# A nanobody on the helical face of a fungal cell wall protein

The surface covered by this nanobody, on a cell wall protein from sordariomyceta, consisted mostly of helices with a short stretch of loop alongside. It offered a hydrophobic patch of leucine, methionine and valine, together with asparagines, glutamines and several aspartates.

Target sequence: MHYQLPTTLIILLSTTLTTSFPLLAPRQSIQDIADAQNAWRADTSMVSQFLSAAPSLTGTALTSAASTALDAENNELLHKMVLDATFLATDTSVQDANDILVMQHKFQDVVDGLTNLKENGEGMTPADVKGEVGEINTGRCGSVLPAIDAYFRAAAGVLNNGGTLFATRPSNC

Starting nanobody: DVQLVESGGGLVQPGGSLRLSCAASESISSFKNMAWYRQGPGEQRELVAVILRGGTTLYADSVKGRFTISRDNAKNMVYLLMSNLRPEDTAVYYCNRGASGPWGQGTQVTVSS

In silico complex, binder last:
């Protein structure tokens, strides 16, 4: 994880960029927040669909699907960056979620697992694939997706959109 | 399929500046975002900067204050102005619509004394 918001007073004092972003202005429009929530949910759904199907995939079907899922997983970081700009400094549930995803490395563990399936999947037995998917799901279902739900809940509070969206779970959590 | 072609990389001394360009094969005015990524030797590709449709810019902590993303919708161009470059900025730089394949060839930036 290379994107971080400053967690200290430095954010308030140190944005010396004179041209790119006003220090005290609102960071995000309502539409930006809505787009990020929707796009992040879509990416989680793509990864979850892959993880549901992966134990029945072999060979290049497995590694090609893993590559697509890994792209979606990495794209989630863009949507997180957008929501962090609005919520990370002030929302304690989002701060806790960020700690899980970044400081506890739970997001990176999913990236690493999907990378292993993409790069090494052709050489994996069905038992190896099932084991790797199980390890990914343990961290993702147990920690990552609930943390993403906290981001979606924060966004829903601003959007007033009739309910909290949840990150899509695979069938095999 | 949108084709994206990166250019403007090169060899530069620490403290130097470069401006990277990304030429798109389609109009970029309707894209929700455009982003720059980089990948160092043996490293995973990492998000560096994002520009949203409304003009908001966001940056990774490692480059904040030194890099500026911008776009020119009329020319279908996205730019990354890199200032005060450091050896750890050495990487192949790519532009993309949010980590979605296909990726271009990228442009090499090498910061070395």

All structures and binding outcomes here were computed, not measured. Residues are numbered sequentially along each chain, not by an antibody scheme.

In the starting model, the binder's Asn33, Leu47, Val50, Leu52 and Leu58 covered the target's hydrophobic patch of Leu78, Met81 and Val82. Binder Arg53 formed a salt bridge with target Asp35, binder Gln44 hydrogen-bonded to target Gln108, and the CDR3 loop met target Asn75. Each step applied one or two swaps to the running best.

## CDR2 and the hydrophobic patch

Step 1 swapped binder Thr56 to Ser and Tyr59 to Trp, both in CDR2. The threonine had grazed target Arg27, Gln28 and Asp32, and the tyrosine had grazed Met81. With these swaps made, predicted binding stayed put, and the starting design remained the running best. Ser56 hydrogen-bonded to the backbone of target Arg27, and the backbone of binder Gly101 to target Asp71, while Trp59 stayed marginal. The extra hydrogen bonds brought no evident gain, perhaps because they only replaced bonds to water.

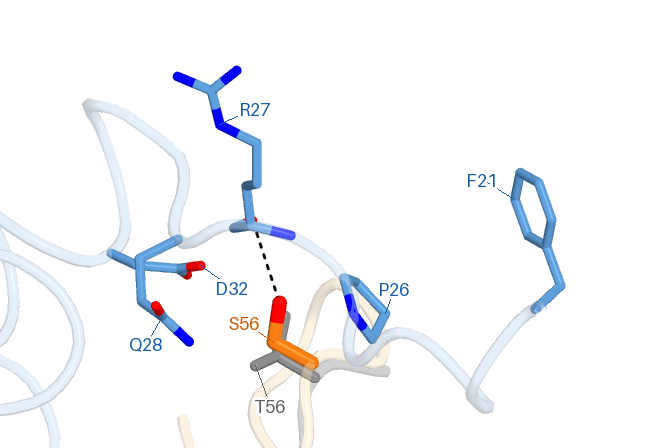
Binder Thr56 to Ser, with the old side chain gray, the new one orange, and target residues including Arg27, Gln28 and Asp32 blue. Only one of the repeated predictions is pictured each time, with dashes for its possible hydrogen bonds; the text goes by what most predictions agree on, which may be fewer bonds.

Step 2 changed binder Val50 to Phe and Thr56 to Gln. The valine, in CDR2, had rested on target Leu78, whereas the threonine was peripheral. The pair greatly weakened predicted binding and was dropped. No reliable placement of the binder emerged, so new contacts could not be read. A phenyl ring may have crowded the patch, but neither swap was tested alone.

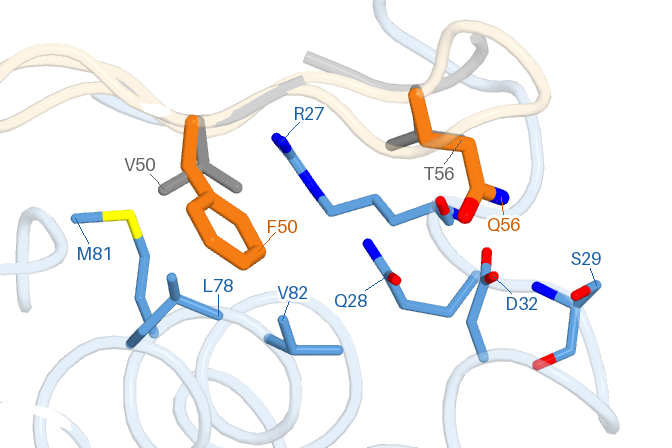
Binder Val50 to Phe and Thr56 to Gln, laid onto the earlier pose near target Arg27, Gln28, Leu78 and Met81.

Step 3 combined binder Thr56 to Ser, at that same peripheral site, with Thr57 to Ser, whose threonine had lacked any steady target contact. Afterward, the binder was predicted to hold on about as tightly as the running best, which stayed in place. Ser56 again bonded to the backbone of target Arg27, Ser57 brushed that arginine, and binder Leu58 reached target Ala85. This edge seemed tolerant of small polar side chains.

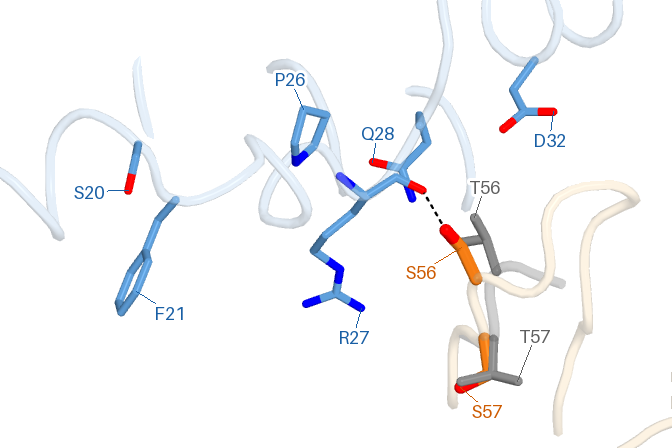
Binder Thr56 to Ser and Thr57 to Ser beside target Pro26, Arg27, Gln28 and Asp32.

Step 4 swapped binder Ala35 to Gln in CDR1, where the alanine had only just reached target Leu78. Predicted binding went down sharply, and the swap was discarded. The glutamine packed against Leu78, while binder Val50 gained contact with target Met81 and binder Ser100 with target Asp71. These added contacts did not explain the loss, though burying a polar amide against a leucine could have been costly.

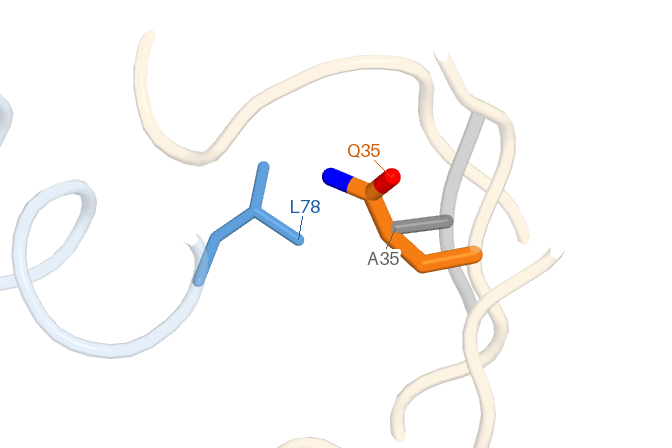
Binder Ala35 to Gln next to target Leu78.

Step 5 changed binder Thr56 to Tyr and Tyr59 to Val. The old residues had lightly touched the target, the first at Arg27, Gln28 and Asp32 and the second at Met81. The pair strengthened predicted binding and became part of the running best. The binder shifted, and Tyr56 lay against target Arg27, Gln28 and Ala85, while Val59 merely skimmed Met81. The ring's broad surface may have helped, but this step could not divide the credit between the swaps.

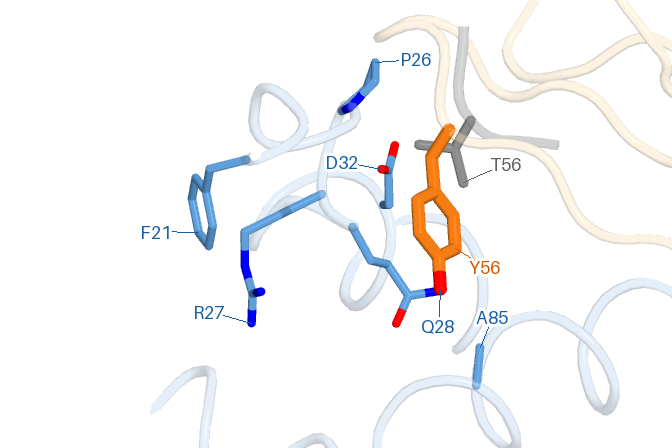
Binder Thr56 to Tyr among target Pro26, Arg27, Gln28 and Ala85.

## CDR3 and the target's loop

Step 6 swapped binder Gly98 to Asn in CDR3, where the glycine now made only glancing contact with target Asn75 and Leu78. After this swap, the binder was predicted to hold on more tightly than the running best, so Asn98 was carried forward. It packed against target Asn75, plausibly filling space that glycine had left empty with an amide suited to its polar neighbor.

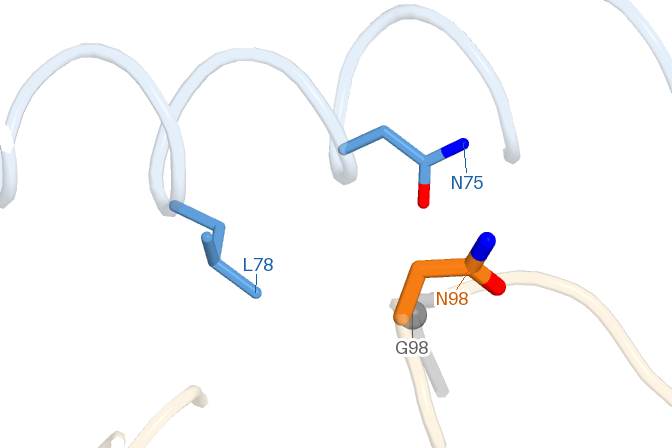
Binder Gly98 to Asn near target Asn75 and Leu78.

Step 7 returned binder Tyr56 to Thr, removing a ring that had covered target Pro26, Arg27, Gln28 and Ala85. Predicted binding stayed about level, and the running best kept its tyrosine. The threonine only brushed target Pro26, Gln28 and Asp32, but the pose moved and binder Val50 settled on target Met81, possibly compensating. The ring thus appeared dispensable once Val59 and Asn98 were present.

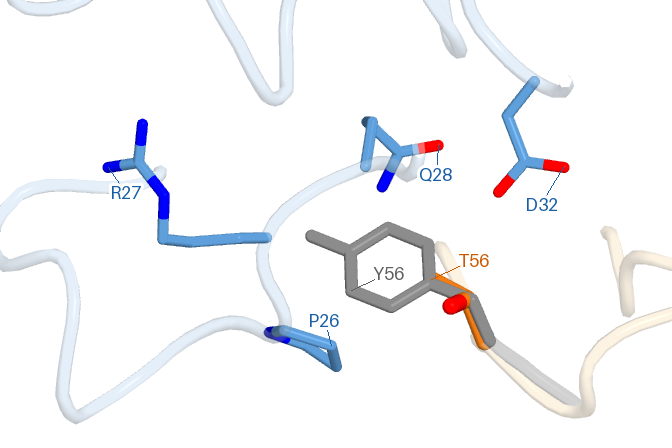
Binder Tyr56 to Thr near target Pro26, Arg27, Gln28 and Asp32, with the old binder laid onto the new pose.

Step 8 changed binder Ser100 to Gly. This CDR3 serine had packed against target Asp71 and hydrogen-bonded to Asn75. The swap weakened predicted binding and was not kept. Glycine retained only a faint contact with Asp71, and binder Asn98 lost its packing on target Asn75. The missing hydrogen bond and a more flexible loop were both plausible causes.

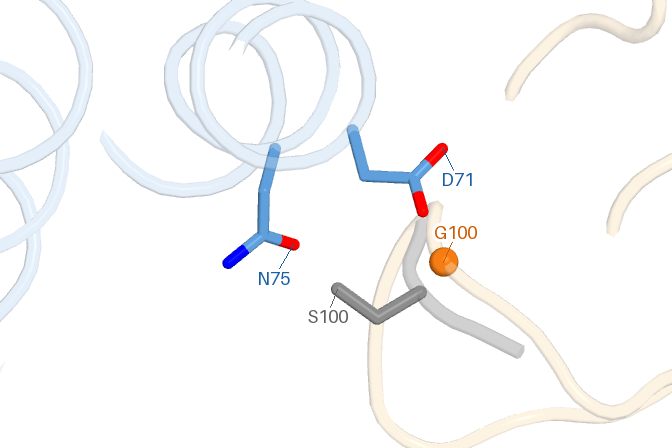
Binder Ser100 to Gly beside target Asp71 and Asn75.

Step 9 paired binder Gly55 to Met with Ser100 to Asn. The CDR2 glycine had grazed target Pro26, while the serine had engaged Asp71 and Asn75. Afterward, the modelled binder held on far more loosely than the running best, and both swaps were dropped. Met55 still only grazed Pro26, and Asn100 skimmed target Asp71 and Ala72 without the bond to Asn75. That loss echoed step 8, although replacing the glycine could also have strained CDR2.

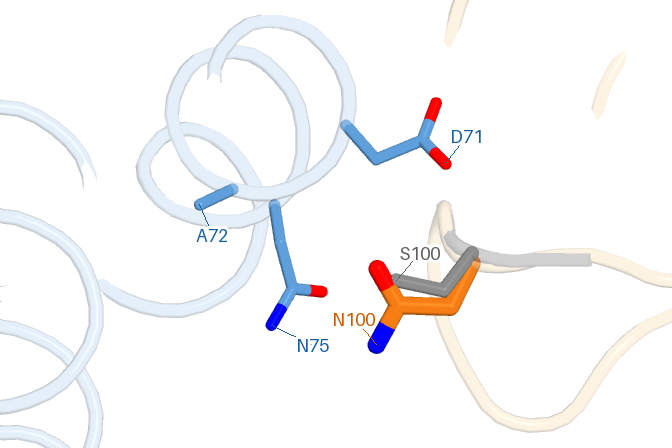
Binder Ser100 to Asn with target Asp71, Ala72 and Asn75.

## The aspartates and the helical face

Step 10 swapped binder Lys32 to Asp and Tyr56 to Thr. The CDR1 lysine had leaned on target Asp35, and the tyrosine on the target's loop and Ala85. With both changes made, predicted binding fell steeply, and neither was kept. The pose shifted, the new aspartate found no steady partner, and Thr56 made only light contacts. Because the threonine alone had been neutral in step 7, the charge reversal was the likely cause, putting an acid near an already acidic surface.

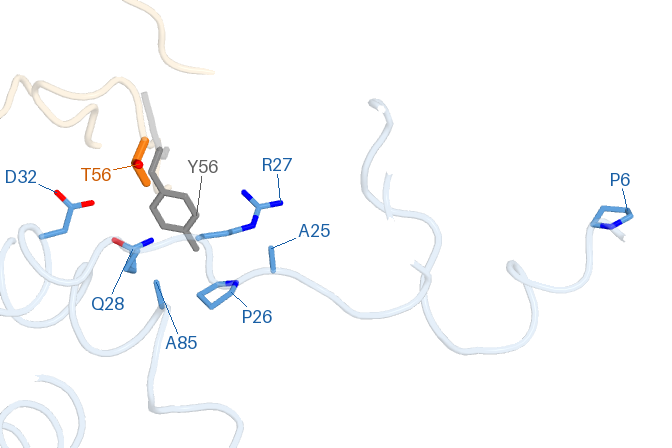
Binder Tyr56 to Thr near target Pro26, Arg27, Gln28, Asp32 and Ala85.

Step 11 changed binder Leu58 to Tyr and Ala99 to Gln. The CDR2 leucine had sat on target Met81 and Val82. The CDR3 alanine had packed against target Asn74 and Asn75, with a backbone hydrogen bond to the latter. The pair severely weakened predicted binding and was discarded. The binder had no trustworthy pose, so although either larger side chain might have disrupted a close fit, the cause remained open.

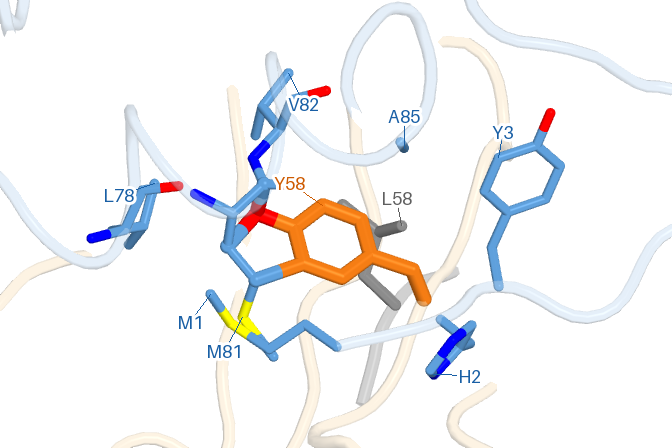
Binder Leu58 to Tyr with target Leu78, Met81, Val82 and Ala85.

Step 12 swapped binder Asn98 to Ser, shortening the side chain that had rested on target Asn75. After this swap, the predicted hold was looser than that of the running best, so asparagine stayed. Serine scarcely reached Asn75. Like glycine before it, it was probably too small to fill the space.

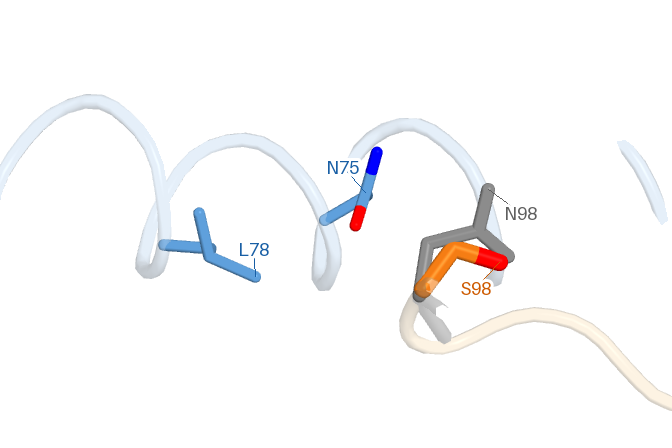
Binder Asn98 to Ser near target Asn75 and Leu78.

Step 13 combined binder Arg53 to Thr with Asn98 to Trp. The CDR2 arginine had formed the salt bridge with target Asp35, and the asparagine had met target Asn75. Predicted binding went far down, leaving the running best unchanged. No dependable pose was found. Threonine could not supply the lost positive charge and tryptophan may have been too bulky, but their effects could not be separated.

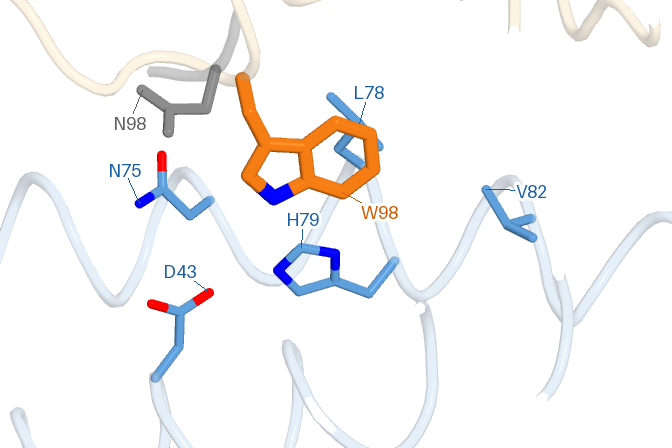
Binder Asn98 to Trp, laid onto the earlier pose near target Asp43, Asn75, Leu78 and His79.

Step 14 changed binder Ser100 to Lys, again replacing the serine that had touched target Asp71 and bonded to Asn75. The swap strengthened predicted binding and joined the running best. Lysine formed a salt bridge with target Asp43 and packed along Asp71, Ala72 and Asn75. Its reach and positive charge probably suited this acidic region well enough to outweigh the accompanying loss of binder Asn98's packing on target Asn75.

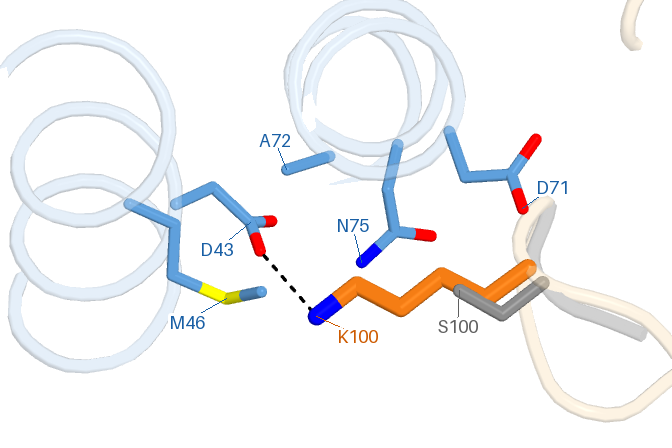
Binder Ser100 to Lys among target Asp43, Met46, Asp71, Ala72 and Asn75.

Step 15 swapped binder Leu52 to Glu in CDR2, where the leucine had packed against target Asp32 and Val82. Afterward, the binder was predicted to hold on much more loosely than the running best, and leucine was retained. Glutamate hydrogen-bonded to target Gln28 but pressed its negative charge close to target Asp32. The pose shifted, and binder Tyr56 lost its packing on target Ala85. Charge repulsion and the lost hydrophobic contact likely outweighed the new bond.

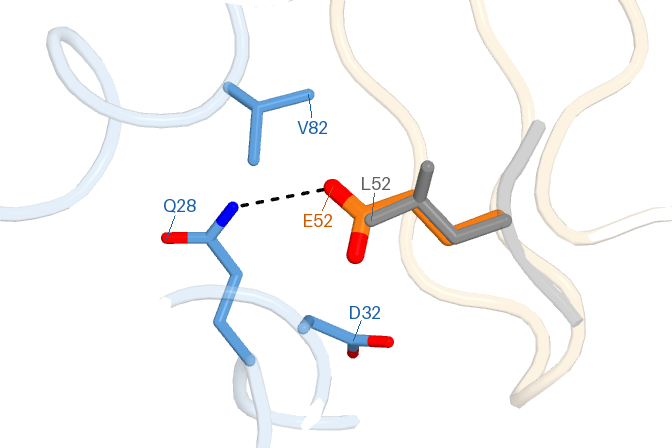
Binder Leu52 to Glu beside target Gln28, Asp32 and Val82.

## The whole interface

The best design overall came from step 14 and carried Thr56 to Tyr, Tyr59 to Val, Gly98 to Asn and Ser100 to Lys. Its predicted binding was far better than that of the start, and its interface was modelled with confidence.

Final nanobody: DVQLVESGGGLVQPGGSLRLSCAASESISSFKNMAWYRQGPGEQRELVAVILRGGYTLVADSVKGRFTISRDNAKNMVYLLMSNLRPEDTAVYYCNRNAKGPWGQGTQVTVSS

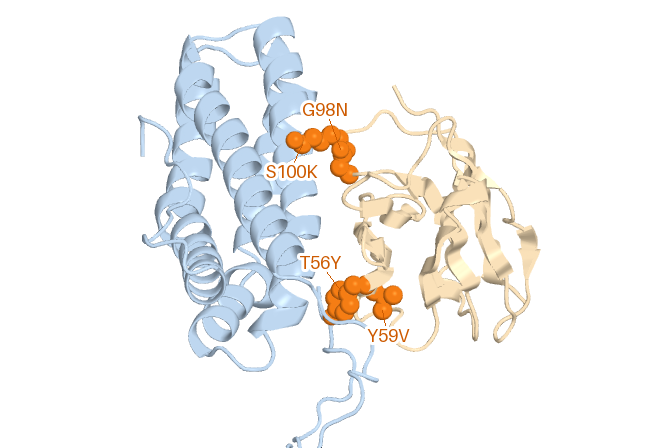
The final complex, with the target pale blue, the binder pale orange and the side chains that differ from the start as orange spheres.

The predictions favored a hydrophobic center, with binder Leu47, Val50, Leu52 and Leu58 joining Asn33 over target Leu78, Met81 and Val82. Around it they favored positive side chains facing the aspartates: binder Lys32 and Arg53 at target Asp35, and binder Lys100 at target Asp43. Near target Asn75, asparagine did better than glycine or serine at binder position 98, and Ala99 supplied a backbone hydrogen bond. Binder Gln44 kept its bond to target Gln108 but was never varied, while binder position 56 accepted either tyrosine or threonine.

The predictions disfavored acids at binder positions 32 and 52, glutamine at 35 and glycine at 100. They also argued for caution with aromatic rings at binder positions 50, 58 and 98, although each of those was tried only alongside another swap.